Reshaping a minibinder for a Bacteroidota S1 motif protein

The binder covered a surface made mostly of beta strands, where nonpolar side chains lay among lysines and asparagines. This surface belonged to an S1 motif domain-containing protein from unclassified Bacteroidota, and the sequence used may be just one domain of it. All structures and all effects on binding described here came from calculation, not measurement.

Target sequence: MEIEEGSEYFFTVEKIINLAGTEYFVLLAEFDKKYLIPSINYIEYKIKTGDKIKCKVDKINCNGKVFLEPDCPIYSVGDNDVFTLQEKEERITHKTYNECMVIKAVSNKTNRGIVLITEKLQQCLQGEKWLCEIQKIKKGEMYLKPISKV

Starting binder, 74 residues: NEEEVILSLKELEEEVKGGESIEIVLQKFVQIIIDVDSDEEIERILRLFLSLMSKPLGISPQDVLSEFVDFPDD

Helix 2 of the binder ran from target N61, N63 and K65 across to V26, K34, Y35 and L36. Helix 3 lay against target I17, L19 and A20, while helix 4 reached target K65 and K139. Each mutant was made from and compared with the reference, the best design up to that point, which was initially the starting binder.

1. The mutation was D to Y at position 73, in helix 4, where the aspartate had only grazed target K95. Computed binding stayed about level, and the reference was kept. The tyrosine rested against target H94, while binder D35 came near the similarly charged target E14. The new packing may have been too peripheral to matter, or offset by that repulsion.

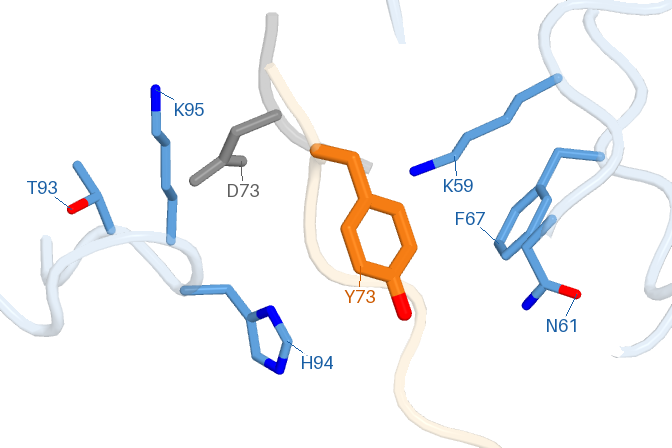
D to Y at position 73, with the old side chain gray, the new one orange and target residues, including T93, H94 and K95, blue. These views use one predicted model apiece and draw its polar contacts as dashes; the text counts only contacts that most of the models share.

2. This mutant combined Q to R at position 27 with D to L at position 73. Binder Q27 had hydrogen bonded to the backbone of target N63 and K65 and leaned on K65, whereas D73 had hardly met the target. The predicted effect was strongly negative, and both mutations were dropped. No reliable bound arrangement emerged. Arginine may have been repelled by target K65, although it was not tested alone.

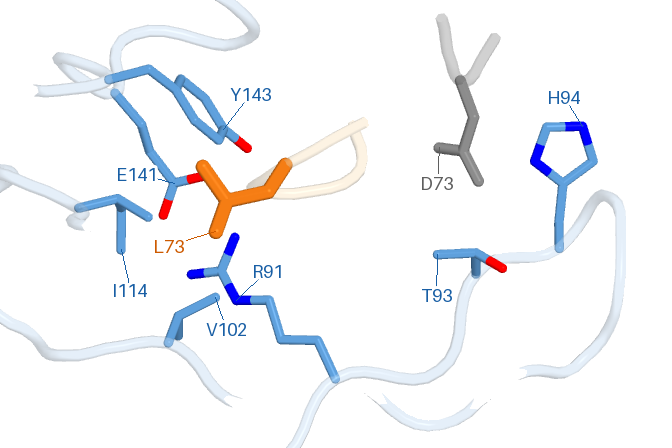
D to L at position 73, overlaid on the reference pose near target T93, H94 and E141.

3. Three mutations came together: E to Y at position 23, Q to E at position 27 and V to F at position 69. Binder E23 had hydrogen bonded to target N61 and N63, Q27 had bonded to the nearby target backbone, and V69 had brushed target K65. The calculation heavily disfavored the set, so the reference stood. The binder could not be placed with confidence, perhaps because neighboring hydrogen bonds from helix 2 were disturbed together.

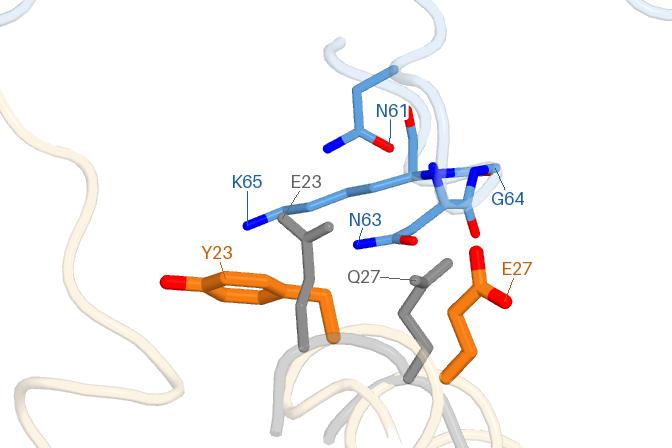
E to Y at position 23 and Q to E at position 27, overlaid on the reference pose beside target N61, N63, G64 and K65.

4. E to Q at position 23 was paired with F to L at position 71. The glutamate had engaged target N61, N63 and K65, and the phenylalanine's backbone had hydrogen bonded to target K139. By the model, this mutant was far less likely to bind, and it was discarded. Its docking was too uncertain to reveal a cause. Both changes were mild, which suggested that the charge at 23, the ring at 71, or both mattered.

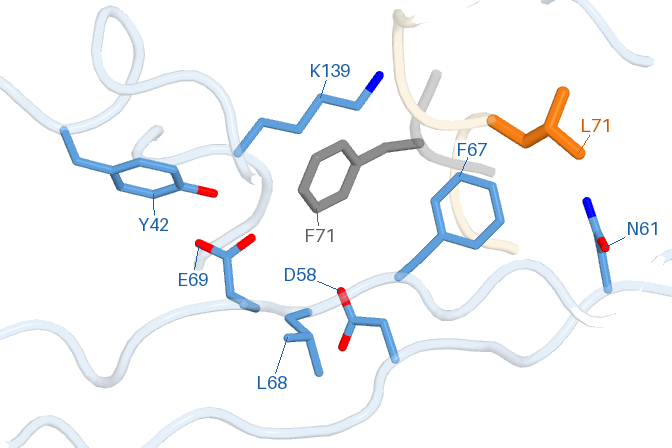
F to L at position 71, overlaid on the reference pose near target N61, F67 and K139.

5. The mutations were Q to L at position 27, D to N at position 73 and D to Q at position 74. Binder Q27 had bonded to the backbone of target N63 and K65, and the aspartates had skimmed target K95 and K136, respectively. Computed binding went up, and this mutant became the reference. The binder shifted, with L27 lying against target K65 and F71 gaining packing and a backbone hydrogen bond there. Binder N73 and Q74 made only glancing contacts. Nonpolar cover for the lysine's hydrocarbon stem may have outweighed the lost bonds, but no single mutation could be credited.

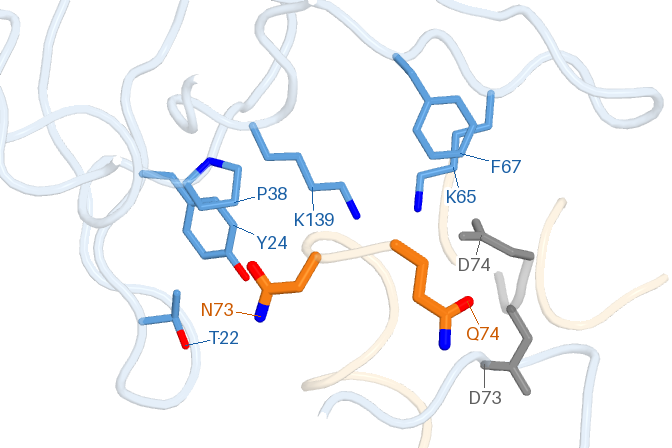
D to N at position 73 and D to Q at position 74 near target Y24, F67 and K139, with the old binder overlaid on the new pose.

6. F to E at position 71 came with Q to P at position 74. Binder F71 had held target K65 through packing and a backbone bond, while Q74 had lightly met target F67 and K139. The predicted effect was negative, and neither was retained. In a shifted pose, binder E71 formed a salt bridge with target K59 and contacted F67 and K139. However, binder I34 lost its backbone bond to target K15, and binder F68 left target L19. The new charge pair apparently did not repay the rearrangement.

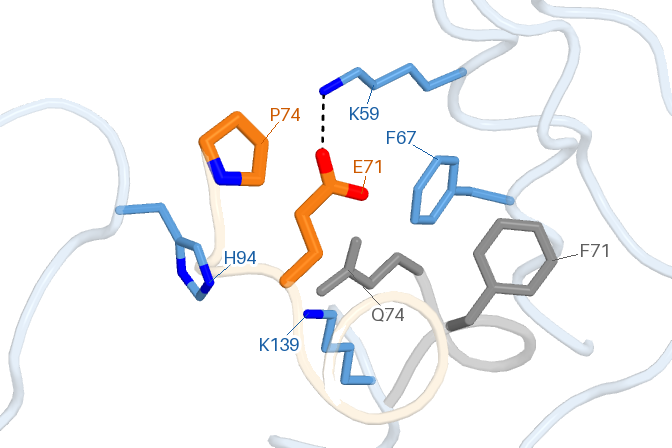
F to E at position 71 and Q to P at position 74 near target K59, F67 and K139, with the old binder overlaid on the new pose.

7. This mutant carried I to E at position 34 and V to L at position 69. Binder I34 had nestled against target V26, K34, Y35 and L36, whereas V69 had no lasting contact. Computed binding dropped sharply, leaving the reference in place. The model found no dependable complex. A plausible cause was the cost of stripping water from a charged group on a largely nonpolar patch.

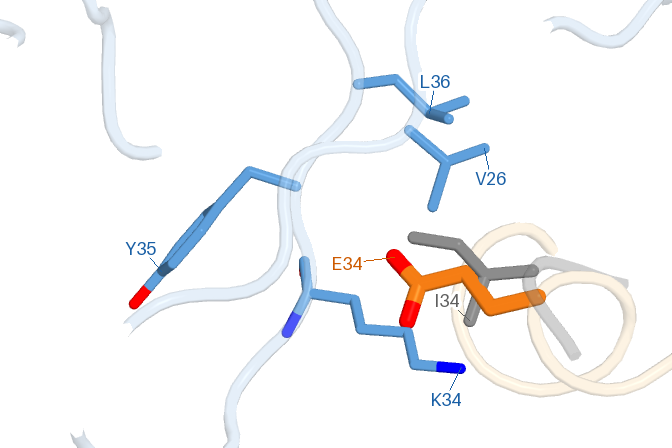
I to E at position 34, overlaid on the reference pose against target V26, K34, Y35 and L36.

8. The sole mutation was V to L at position 30, where helix 2 met target L36. The calculation disfavored it, and valine stayed. Leucine touched the same target residue, so the contacts did not explain the loss. The longer side chain may simply have fitted the space less well.

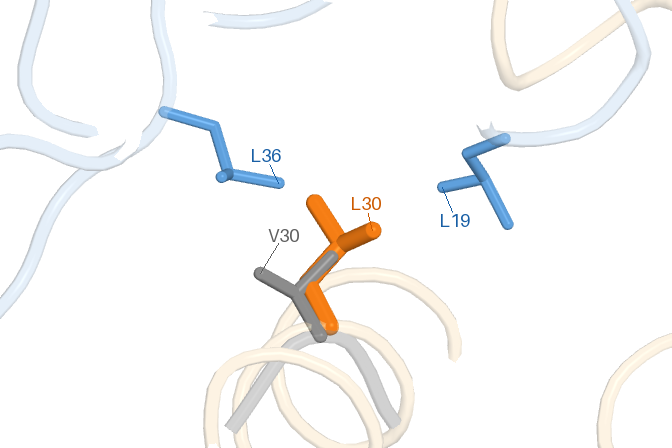
V to L at position 30, beside target L19 and L36.

9. I to A at position 34, V to R at position 36 and F to Y at position 71 were made together. Binder I34 had covered the patch around target V26, both I34 and V36 had bonded through their backbones to target K15, and F71 had held target K65. The mutant was much less likely to bind, by the model, and was set aside. No trustworthy placement was found. Lost packing and an arginine near target K15 were both possible causes.

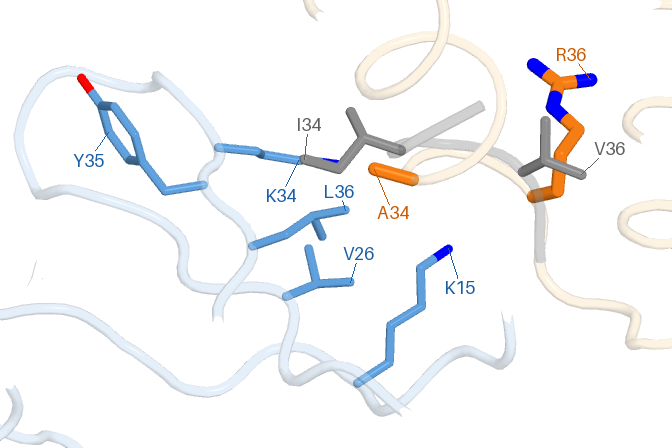
I to A at position 34 and V to R at position 36, with target K15, V26, K34 and L36.

10. E to F at position 23 accompanied L to F at position 27. The glutamate had bonded to target N61 and N63, and the leucine had lain along target K65. Computed binding fell steeply, and the reference was unchanged. The complex could not be modelled reliably. A phenylalanine side chain cannot supply the glutamate's hydrogen bonds, and two rings may also have crowded this end of the site.

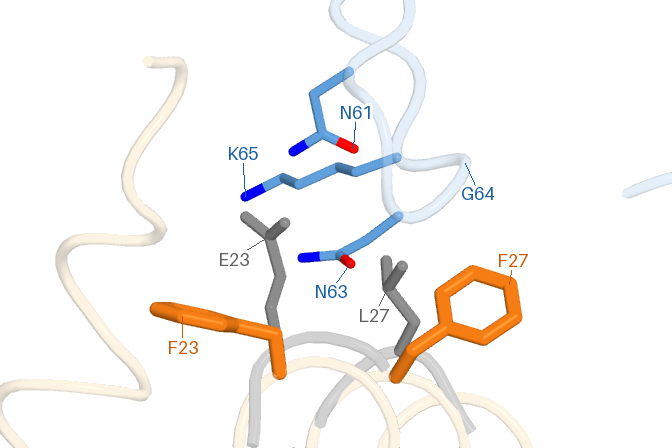
E to F at position 23 and L to F at position 27, with target N61, N63, G64 and K65.

11. The mutations were L to E at position 27, which had rested on target K65, and Q to I at position 74, which had grazed target F67 and K139. The pair had a large negative predicted effect and was rejected. Binder E27 scarcely reached target K65, and I74 only brushed target L36 and I37. No salt bridge replaced the leucine's packing, suggesting that an opposite charge near this lysine was not enough.

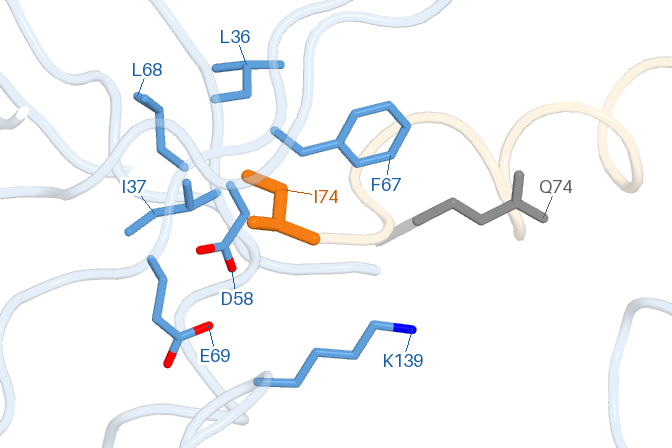
Q to I at position 74 near target L36, I37, F67 and K139, with the old binder overlaid on the new pose.

12. I to A at position 34 was combined with P to A at position 72. The isoleucine had spanned target V26, K34, Y35 and L36, and the proline had sat against target Y24. The calculation showed no clear preference, so the reference remained. Binder A34 kept its backbone bond to target K15 but packed only against K34. Binder A72 still met target Y24, and N73 gained contacts with target Y24 and P38. Gains in helix 4 may have balanced the lost packing.

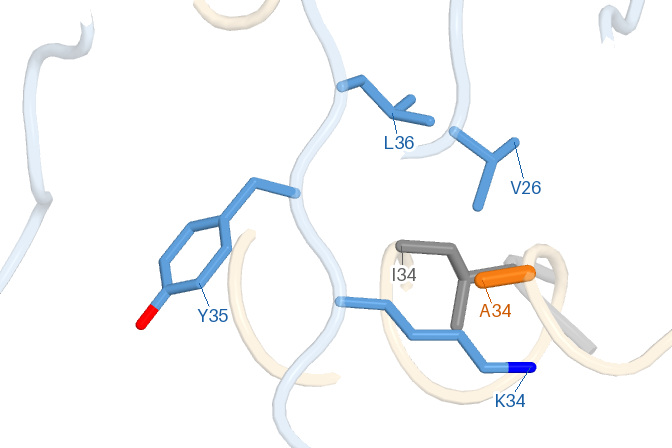
I to A at position 34, facing target V26, K34, Y35 and L36.

13. This mutant joined Q to W at position 31, I to E at position 34 and L to V at position 46. Binder Q31 had just reached target K34, I34 had covered the patch around target V26, and L46 had contacted target L19 and A20. It was strongly disfavored by the calculation and went no further. No convincing complex formed. As in mutant 7, glutamate at 34 was a suspect, though again it was not isolated.

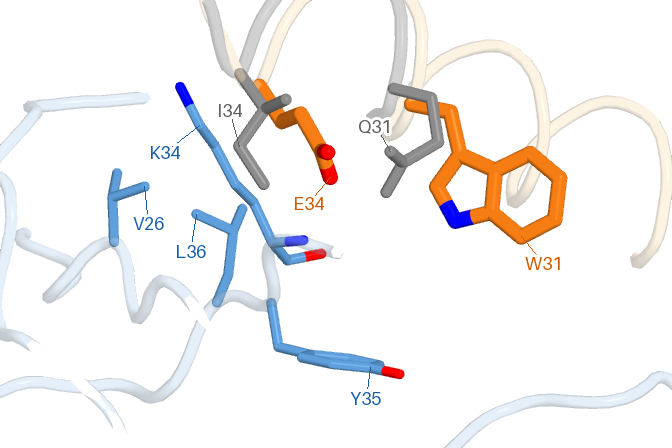
Q to W at position 31 and I to E at position 34, overlaid on the reference pose by target V26, K34, Y35 and L36.

14. S to N at position 21 was paired with F to V at position 68. The serine, in a loop, had skimmed target N63, and the phenylalanine, in helix 4, had rested on target L19. The predicted effect was positive, making this the new reference. Both new residues kept those contacts, and binder F29 also reached target L19. The smaller valine may have let the helices settle around that leucine, although its share could not be separated from the asparagine's.

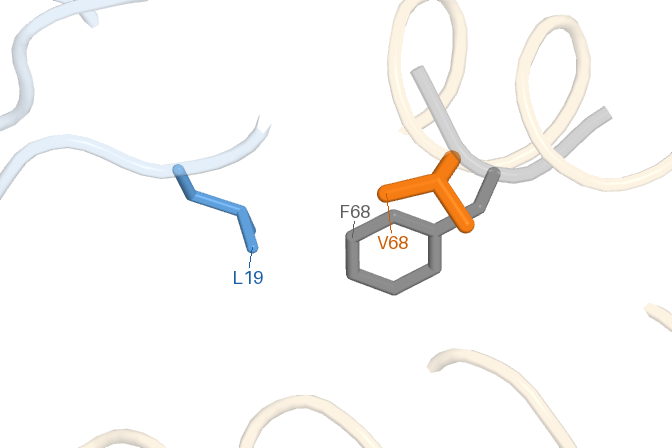
F to V at position 68, next to target L19.

15. P to A at position 72 was made alone, at the helix 4 contact with target Y24. By the model, the mutant was more likely to bind, and it became the reference. Alanine kept the contact, and binder N73 gained a hydrogen bond to target Y24. Binder I33 replaced F29 against target L19, binder D35 moved away from the like charge of target E14, and binder D37 lost a salt bridge to target K15. Removing proline's backbone constraint probably helped position N73. The result also hinted that alanine at 34 had carried a cost in mutant 12.

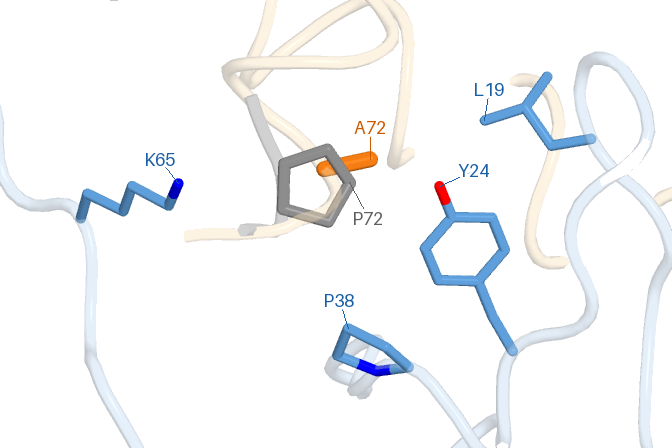
P to A at position 72, with target L19, Y24, P38 and K65.

16. I to M at position 33 came with L to V at position 46. Both old residues had contacted target L19, and the leucine had also touched A20. Computed binding was essentially unchanged, and the pair was not adopted. Methionine reached target I17 as well as L19, while valine nearly lost touch with the target. Backbone bonds rearranged, and binder D35 lost its salt bridge to target K34. The gains and losses seemed to cancel.

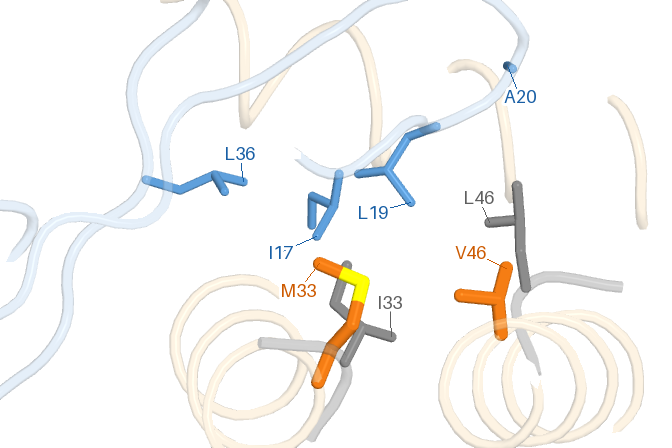
I to M at position 33 and L to V at position 46, with target I17, L19, A20 and L36.

17. The mutation was D to N at position 35, where helix 2 had formed a salt bridge with target K34. The predicted effect was about neutral, so aspartate stayed. Asparagine hydrogen bonded to the same lysine, suggesting that a polar partner served about as well as a charged one.

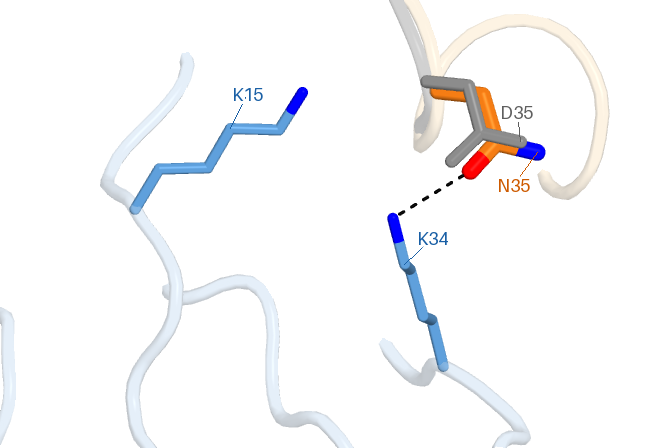
D to N at position 35, near target K15 and K34.

18. The mutations were I to L at position 34, F to S at position 71 and Q to Y at position 74. Binder I34 had covered its patch and bonded to target K15, F71 had held target K65, and Q74 by now bonded to target K65 and lay against F67. Computed binding went down by a wide margin, and the reference was kept. Binder L34 lost target Y35, and its backbone bond moved from target K15 to K34. Binder S71 kept its backbone bond but no longer packed against target K65, while Y74 contacted target F67, L68 and K139. Lost packing probably outweighed the additions, though no single mutation could be blamed.

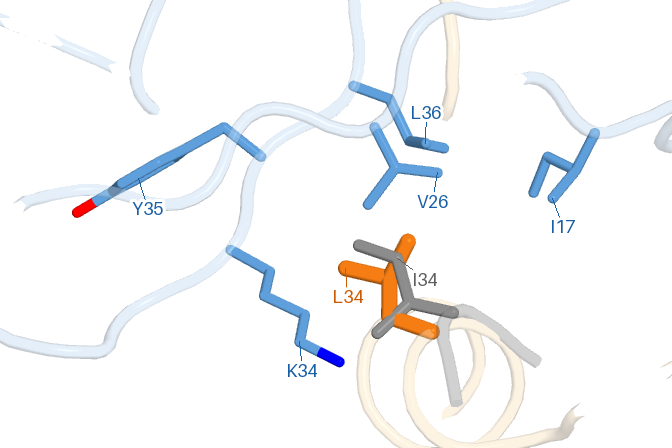
I to L at position 34, with target I17, V26, K34, Y35 and L36.

The best design overall was mutant 15: NEEEVILSLKELEEEVKGGENIEIVLLKFVQIIIDVDSDEEIERILRLFLSLMSKPLGISPQDVLSEVVDFANQ

It carried S to N at position 21, Q to L at position 27, F to V at position 68, P to A at position 72, D to N at position 73 and D to Q at position 74. Its predicted binding was far better than that of the starting binder, and its interface was modelled with confidence.

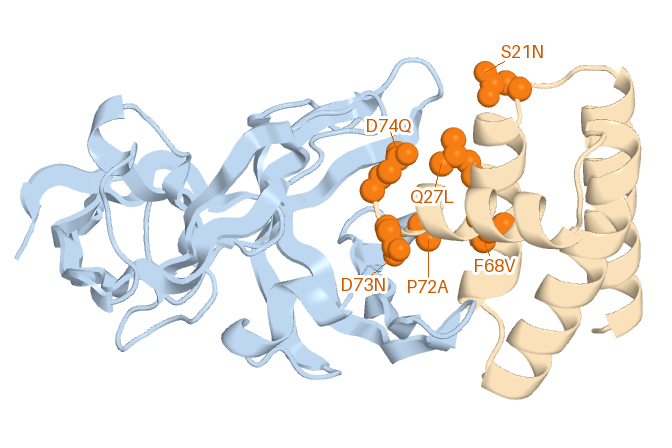
The whole final complex, with the target pale blue, the binder pale orange and the side chains that differ from the start as orange spheres.

The predictions favored a nonpolar center of closely fitted side chains. Binder V30 and I34 covered the patch around target L36, while binder I33, I42 and L46 covered target I17, L19 and A20. Around target K65, they favored leucine at binder position 27 and phenylalanine at 71, along with a glutamate at 23 to bond with target N61 and N63. In helix 4, alanine was preferred to proline at 72, with N73 bonding to target Y24, and the smaller valine at 68 was part of a favored pair. Binder position 35 accepted either aspartate or asparagine opposite target K34.

The calculation disfavored leucine at binder position 30. It also disfavored every mutant that replaced E23 or F71, put a charge or an aromatic ring at 27, or placed glutamate at 34, although those warnings came from combined mutations and were less certain individually. On this lysine-rich surface, the predictions favored snug packing and well-placed hydrogen bonds over added negative charge.